The target is a heavy metal-binding domain-containing protein from Alphaproteobacteria.

Target sequence (its residues carry no prefix): MALIATGNINYPYEVLGVVHATVSRTPTAGGCGNSGGLPIQEAYEEVTQALYDAALASGGDGVIHVGYDYRMSSANLGCNNTQPVFEVYGWGTAIRTTG

Starting antibody Fv (heavy chain H: and light chain L:, each numbered sequentially): VH: EVQLVESGGGLVQPGGSLRLSCAASGFFFGSSPMNWVRQAPGKGLEWVGEIDKKARGYTTHYAESVKGRFTISRDDSKNSLYLQMNSLKTEDTAVYYCARLVLRVRVFGLPHGYKLPWGQGTTVTVSS VL: DIVMTQTPLSLSVTPGQPASISCKSSQSLLDGIGYNLLNWVLQKPGQSPQRLIYEASNRDSGVPDRFSGSGSGTDFTLKISRVEAEDVGVYYCMQDLEPPTFGQGTKLEIK

Computed backbone of the complex, before any changes:
Amino acid sequence: MALIATGNINYPYEVLGVVHATVSRTPTAGGCGNSGGLPIQEAYEEVTQALYDAALASGGDGVIHVGYDYRMSSANLGCNNTQPVFEVYGWGTAIRTTG
Amino acid sequence: EVQLVESGGGLVQPGGSLRLSCAASGFFFGSSPMNWVRQAPGKGLEWVGEIDKKARGYTTHYAESVKGRFTISRDDSKNSLYLQMNSLKTEDTAVYYCARLVLRVRVFGLPHGYKLPWGQGTTVTVSS
Amino acid sequence: DIVMTQTPLSLSVTPGQPASISCKSSQSLLDGIGYNLLNWVLQKPGQSPQRLIYEASNRDSGVPDRFSGSGSGTDFTLKISRVEAEDVGVYYCMQDLEPPTFGQGTKLEIK
């Protein structure tokens, strides 16, 4: 059972620290490279799961006050092909519940 | 903590079949592409194949050396990865690892011990 | 398939001395955003492999800063500034631009 929340929780816990995660990808496959695209919904999923996995690796059992930001830019993929690039940035507070 | 545990290895004759299992814990298995990698005795690492996450339709890819003979599957409800090996050959003799090989999400902040997990391996011996 | 070629295949190093391992790929490992999708993996004696470096130069958590990766495109290098006894094992480069492929491995030993 994954404890992931965008706010606080009503259960006692010990704070372990802040975790951050980021990913940069194109929204669709394309260009001259071999890299596939990463839909933005999947980028949010990957960031969220990386935050949680980092909390577990630190001896925690959850991440709270999760938040996100993103930005878009352009990348020259070669062959005069310019594609949008997005970066999803996430953060959270790693916790260990104490019951 | 983060753990991958393979099982199902053993001795089998050429032409035989064997099914390997990998049990995962301590991370979001269902959102992780997973891989099989093998290592023949005294040799280097050889990628065997991959299976993608549900959101990507569980798409699989295989090394040419095993294509058509090996099938990767997963059961996310059981946090399990499988390798079905058919038409085994002596050159398939190896230690087989399940692993999460790729993560392109950068993680930082709190000092953490996060590492991409590899199992301890299970030995397959194909011998007549 | 992308072929990964490592040199040397074996190294014997006096403790405290530097070591350098080269990895060349048969095609560029730059993705469309500018990341070099090259990883370094270490298998210590009797242990499972573990990743040390991703995207050519980023150390994984817990990897000592005496390890550094460099390179771009097709040519990559792993350097150990001061080899310690715990660094023995086989080092592999691995690309993940396509389905993964590994180099042959470089065995590092202490003289």
């Amino acid at each position: 059972m994954a404890l992931i929340a965008t706010g606080n929780i009503n259960y006692p816990y010990e704070v372990l620290g802040v975790v951050h995660a980021t990913v940069s990808r194109t929204p669709t496959a394309g260009g001259c490279g071999n890299s596939g695209g990463l839909p933005i919904q999947e980028a949010y999923e990957e960031v969220t799961q990386a935050l949680y996995d980092a909390a577990l690796a630190s001896g925690g059992d959850g991440v709270i006050h999760v938040g996100y930001d993103y930005r878009m830019s352009s990348a020259n993929l070669g062959c005069n092909n310019t594609q949008p690039v997005f970066e999803v940035y996430g953060w959270g507070t790693a916790i260990r519940t104490t019951g | 903590e983060v753990q991958l545990v393979e099982s199902g290895g053993g001795l089998v004759q050429p032409g035989g079949s064997l099914r390997l299992s990998c049990a995962a814990s301590g991370f979001f298995f269902g959102s992780s592409p997973m891989n099989w990698v093998r290592q023949a005795p005294g040799k280097g690492l050889e990628w065997v194949g991959e299976i993608d996450k549900k959101a990507r339709g569980y798409t699989t890819h295989y090394a040419e050396s095993v294509k058509g003979r090996f099938t990767i599957s997963r059961d996310d409800s059981k946090n399990s990865l499988y390798l079905q090996m058919n038409s085994l050959k002596t050159e398939d003799t190896a230690v087989y690892y399940c692993a999460r090989l790729v993560l392109r999400v950068r993680v930082f902040g709190l000092p953490h011990g996060y590492k991409l997990p590899w199992g301890q391996g299970t030995t397959v011996t194909v011998s007549s | 398939d992308i072929v990964m070629t490592q040199t040397p295949l074996s190294l014997s190093v006096t403790p405290g001395q530097p070591a350098s391992i080269s990895c060349k790929s048969s095609q560029s490992l730059l993705d469309g955003i500018g990341y070099n999708l090259l990883n370094w993996v270490l298998q210590k004696p009797g242990q499972s492999p573990q990743r040390l470096i991703y995207e050519a130069s980023n150390r994984d958590s817990g990897v000592p800063d005496r390890f550094s990766g460099s390179g771009s495109g097709t040519d990559f290098t792993l350097k150990i500034s001061r080899v310690e006894a715990e660094d023995v094992g086989v080092y592999y480069c691995m690309q993940d631009l396509e389905p993964p492929t590994f180099g042959q491995g470089t065995k590092l030993e202490i003289k």

All structures and outcomes here are computed predictions, not measurements.

Round 1 tries H:F108N+H:G113W, which is predicted to weaken binding severely, so the starting design remains the baseline. Both positions lie in CDR-H3. H:Phe108 rests against target His20 and shares a backbone hydrogen bond with it, while H:Gly113 only grazes Ala57. The variant cannot be placed reliably on the target. Losing the aromatic ring or crowding a tryptophan into a glycine's space could each be responsible.

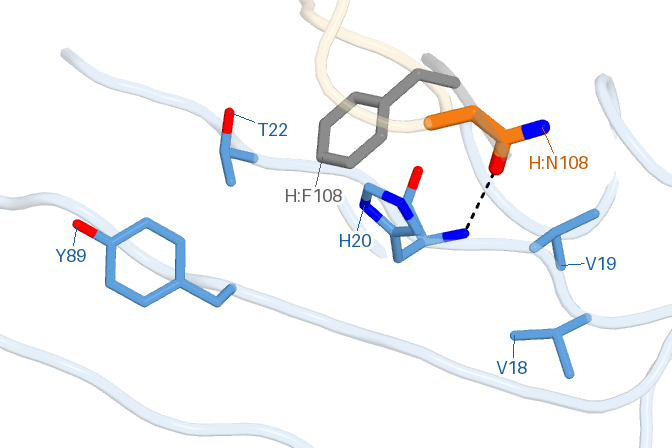
H:F108N beside target His20, Thr22 and Tyr89, with the old side chain gray, the new one orange and target residues blue. These views use one predicted model apiece and draw its polar contacts as dashes; some don't hold up in repeat predictions, and the text doesn't count them.

Round 2, H:F27R+H:V105Y, is predicted to be highly damaging and is dropped. H:Phe27 in CDR-H1 makes only marginal contact, but H:Val105 in CDR-H3 nestles between a target strand (Ala21, Val23) and helix (Glu46, Val47, Ala50). Tyrosine may be too large for that space, though there is no dependable model of the variant and neither substitution is tested alone.

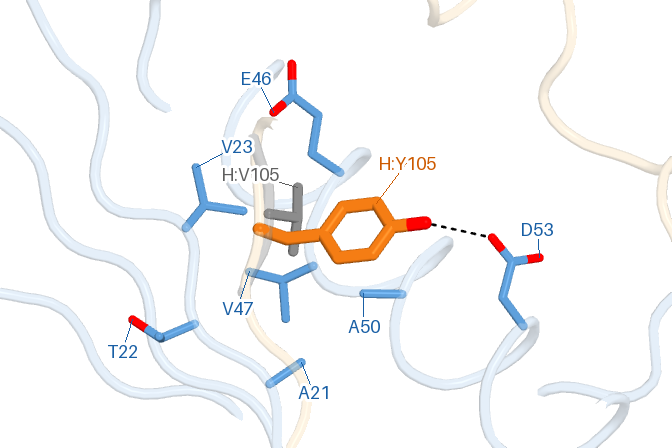
H:V105Y among target Ala21, Val23, Glu46, Val47 and Ala50.

In round 3, H:F108L is predicted to weaken binding, and phenylalanine stays. Leucine preserves the backbone hydrogen bond to target His20 but no longer packs against that residue. A new contact between H:His112 and Ser58 does not compensate. This suggests that hydrophobicity alone is insufficient, and that a flat ring suits the histidine better than a branched chain.

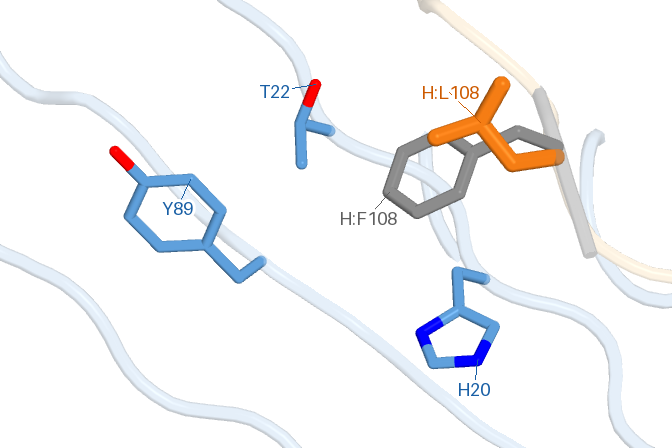
H:F108L near target His20, Thr22 and Tyr89.

Round 4 introduces H:G26I, which is predicted to be tolerated, leaving the baseline unchanged. The CDR-H1 glycine just brushes target Leu56, and isoleucine finds no lasting contact. This peripheral position seems to have room for a larger side chain.

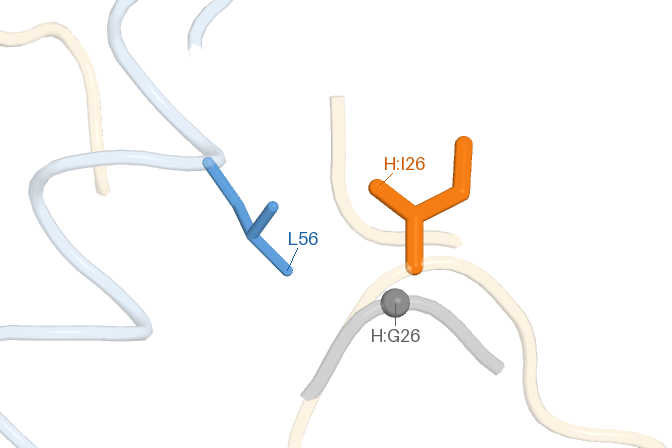
H:G26I with target Leu56.

Round 5 pairs H:R106S+H:G113M; predicted binding weakens sharply, and neither is kept. In the baseline, H:Arg106 of CDR-H3 forms a backbone hydrogen bond with target Thr22, and H:Gly113 lies at the edge of Ala57. No trustworthy bound arrangement emerges for the variant. Serine could in principle make the same bond, so a change in loop shape is one possible cause. Both replacements of H:Gly113 have fared badly, but each has a companion that could be to blame.

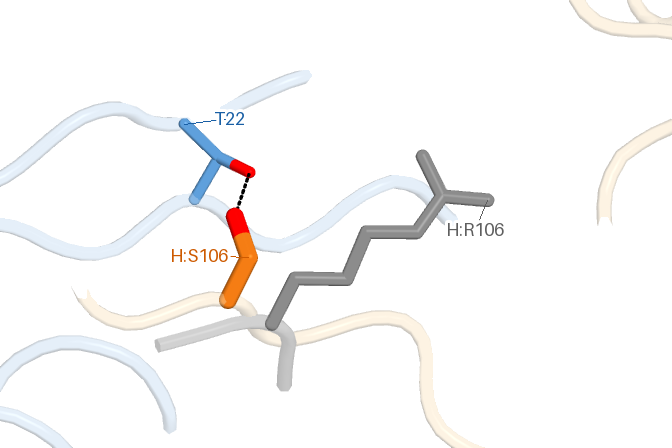
H:R106S with target Thr22.

In round 6, H:L110H is predicted to be severely damaging and is rejected. H:Leu110 in CDR-H3 sits against target Leu16, Gly17, Val19 and Ser58, with its backbone bonded to Val18. Histidine alone is enough to leave the complex without a reliable model, probably because a polar ring fits this largely nonpolar patch poorly.

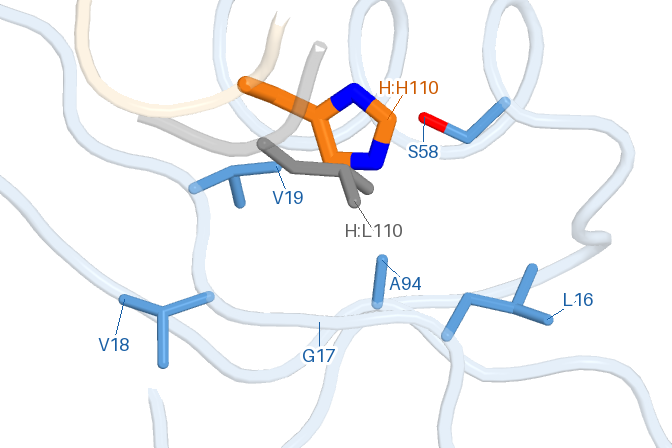
H:L110H among target Leu16, Gly17, Val18, Val19, Ser58 and Ala94.

Round 7 tries H:F108W, which is predicted to strengthen binding and becomes the baseline. Tryptophan retains both the backbone bond and the packing at target His20, and extends to Ala21, Thr22 and Tyr89. With leucine below phenylalanine and tryptophan above it, the likely explanation is that a broader aromatic face covers more of these strands.

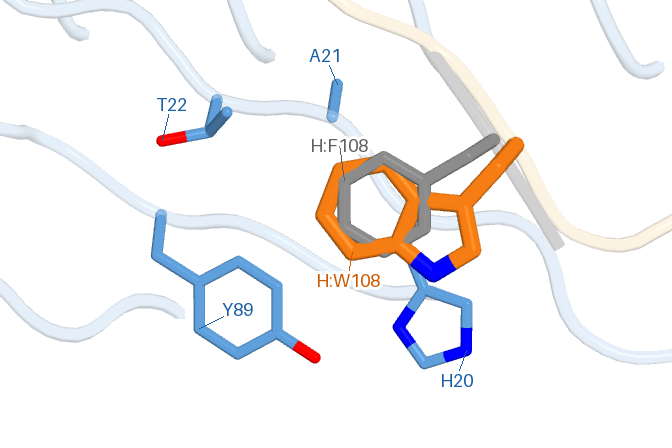
H:F108W beside target His20, Ala21, Thr22 and Tyr89.

Round 8, H:R106Q+H:W108Y, is predicted to weaken binding greatly and is set aside. Both backbone bonds survive, but glutamine loses arginine's packing against target Thr22, and tyrosine covers only His20. Farther away, the H:Arg100 salt bridge to Asp53 disappears, as does packing of H:Phe28 against Ala2 and H:Arg56 against Glu42. Backbone pairing apparently needs side-chain support, although the cost cannot be divided between the substitutions.

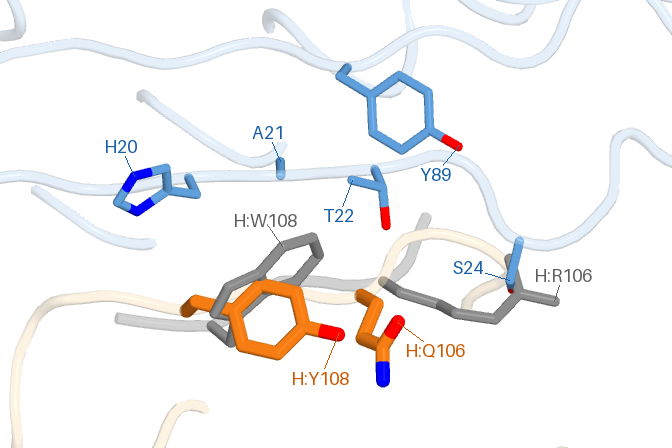
H:R106Q+H:W108Y with target His20, Ala21, Thr22, Ser24 and Tyr89.

For round 9, H:W108F+L:E55D, the prediction is much weaker binding, so the baseline holds. Returning to phenylalanine gives up target Ala21, Thr22 and Tyr89. In CDR-L2, the shorter aspartate loses glutamate's faint contact with Arg25. The H:Arg100 salt bridge and the H:Arg56 packing also go. Undoing round 7 plausibly explains part of the decline, and the light-chain substitution may add to it.

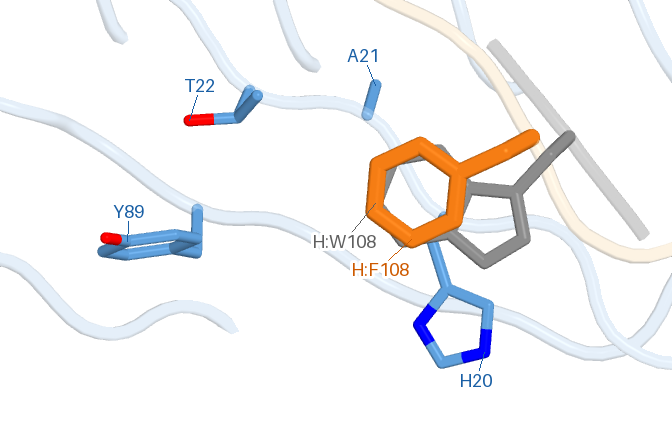
H:W108F beside target His20, Ala21, Thr22 and Tyr89.

Round 10 combines H:G26L+L:Y35H, which is predicted to be advantageous, and both carry forward. H:Leu26 skims target Asp53 and Leu56, where glycine reaches only the latter. In CDR-L1, histidine touches Ser24 as lightly as the baseline's tyrosine does. The H:Arg100 salt bridge to Asp53 is lost. These contacts do not explain the gain, but they suggest that this bridge is dispensable.

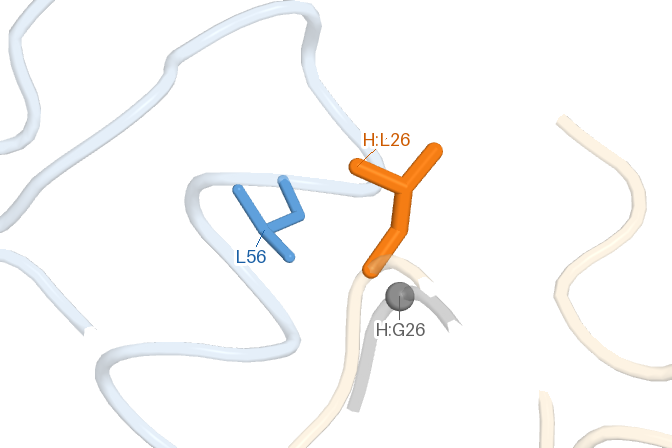
H:G26L with target Leu56.

In round 11, H:V107H+L:L97Q is predicted to be very damaging and is discarded. H:Val107 in CDR-H3 lies loosely between target strand residues Val19, His20 and Ala21 and helix residues Ala50 and Ala54; histidine loses touch with Val19 and Ala50. In CDR-L3, glutamine gives up leucine's slight contact with the Gly33–Ser35 loop. H:Leu110 also shifts its contacts, and H:Arg56 loses its hydrogen bond to Gly37. A polar ring in a nonpolar groove is a plausible cause, though not an isolated one.

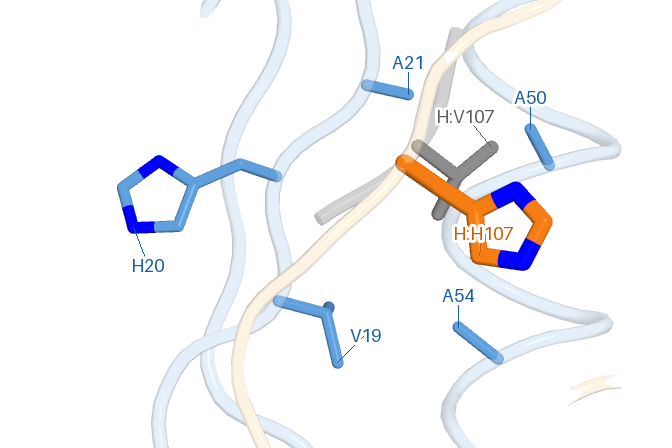
H:V107H among target Val19, His20, Ala21, Ala50 and Ala54.

Round 12 tests H:V107L+L:L30R, which leaves predicted binding about the same and is not adopted. Leucine packs against target Ala21, Ala50 and Ala54, which valine only grazes, while arginine in CDR-L1 loses a marginal contact with Gly33. Elsewhere, gains include the H:Arg100 salt bridge, but H:Leu110 trades its Ala54 and Ala94 packing for a backbone bond to Val18. The groove appears to accept a larger aliphatic residue, with gains and losses perhaps cancelling.

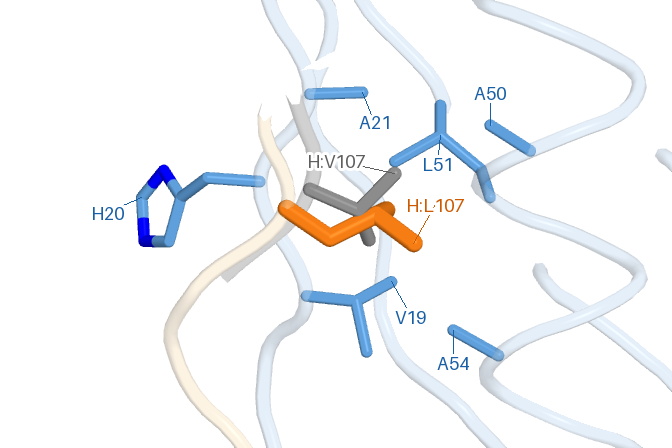
H:V107L among target Val19, Ala21, Ala50, Leu51 and Ala54.

Round 13, H:R106K+H:W108Y, is predicted to weaken binding, and the baseline stands. Lysine keeps arginine's backbone bond to target Thr22. Tyrosine holds His20 but gives up tryptophan's packing against Ala21 and Thr22, and H:Leu110 loses Ala94. The smaller ring is the likelier cause, in keeping with rounds 8 and 9.

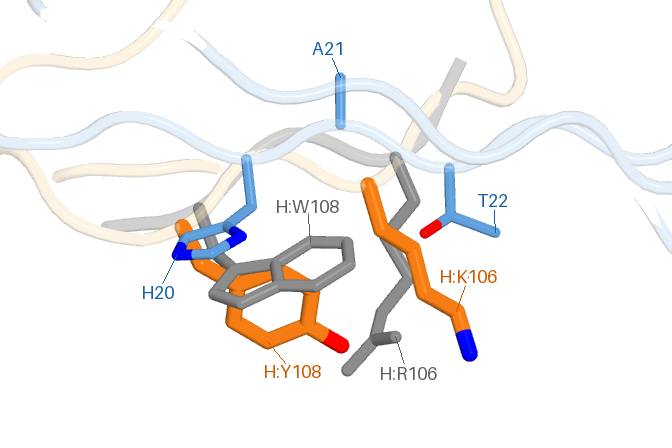
H:R106K+H:W108Y with target His20, Ala21 and Thr22.

In round 14, H:R106K+L:L97Y is predicted to strengthen binding, and both enter the baseline. Lysine again preserves the bond to target Thr22. Where leucine only brushes the target loop, L:Tyr97 lies against Gly33 and hydrogen-bonds to its backbone, and L:Ile33 gains contact with Gln83. Tyrosine's reach and hydroxyl suit an exposed backbone and may explain the gain, but a contribution from lysine cannot be excluded.

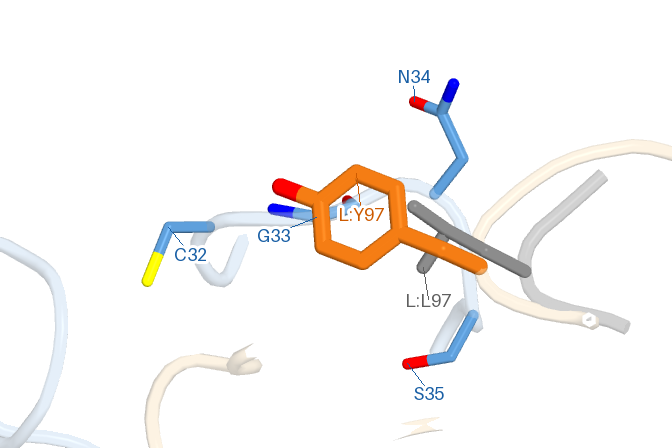
L:L97Y beside target Cys32, Gly33, Asn34 and Ser35.

Round 15 tries H:W108F+H:L110G, which is predicted to be strongly damaging and is not retained. Phenylalanine again covers only target His20. Glycine replaces leucine's packing against Gly17, Val19, Ala54, Ser58 and Ala94 with glancing contacts, and L:Tyr97 no longer packs against Gly33. New salt bridges from H:Lys53 to Glu46 and H:Arg100 to Asp53 do not rescue the design, suggesting that charge pairs cannot replace this nonpolar contact.

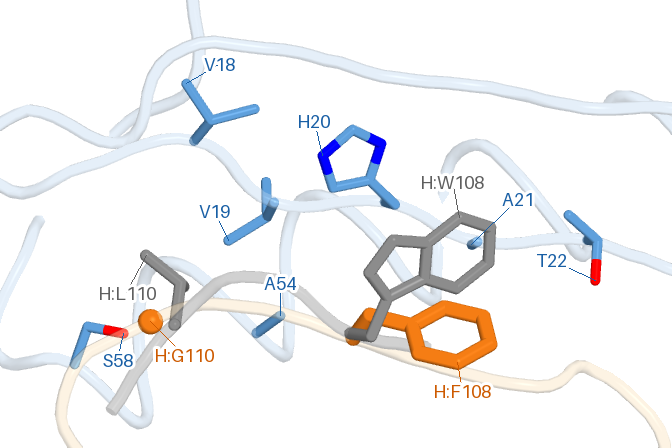
H:W108F+H:L110G with target Val19, His20, Ala21, Thr22, Ala54 and Ser58.

The best design is the round 14 baseline, carrying H:G26L+H:R106K+H:F108W+L:Y35H+L:L97Y. Its interface is modelled with confidence, and it is predicted to bind much more strongly than the starting design.

Final sequence: VH: EVQLVESGGGLVQPGGSLRLSCAASLFFFGSSPMNWVRQAPGKGLEWVGEIDKKARGYTTHYAESVKGRFTISRDDSKNSLYLQMNSLKTEDTAVYYCARLVLRVKVWGLPHGYKLPWGQGTTVTVSS VL: DIVMTQTPLSLSVTPGQPASISCKSSQSLLDGIGHNLLNWVLQKPGQSPQRLIYEASNRDSGVPDRFSGSGSGTDFTLKISRVEAEDVGVYYCMQDYEPPTFGQGTKLEIK

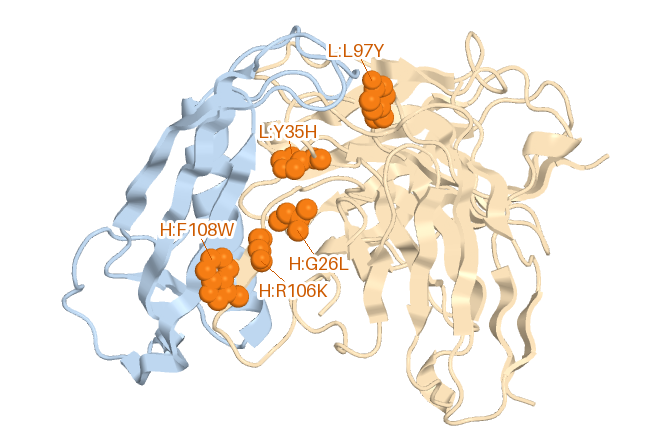
The whole final complex, with the target pale blue, the binder pale orange and side chains that differ from the start as orange spheres.

The predictions favor a CDR-H3 that pairs its backbone with target His20 and Thr22 and supports that pairing with well-fitted side chains. The clearest preferences are tryptophan at H:108, spanning His20 to Thr22 and reaching Tyr89, and leucine at H:110, on the patch around Val19. Aliphatic residues appear to suit the space between strand and helix: valine at H:105, and valine or leucine at H:107. Arginine or lysine serves at H:106.

Around this core, the favored design has L:Tyr97 against target Gly33, along with H:Leu26 and L:His35, each supported only as part of a pair. It also keeps H:Phe28 against Gln49 and Tyr52, H:Lys53 and H:Arg56 paired with Glu42, and L:Ile33 against Arg25 and Val85, though no round varies these.

The predictions argue against shrinking H:Trp108, putting histidine or glycine at H:110, and trading core packing for salt bridges. With less certainty, since the evidence comes from paired substitutions, they also disfavor a bulky ring at H:105, serine or glutamine at H:106, a polar ring at H:107 and large replacements for H:Gly113.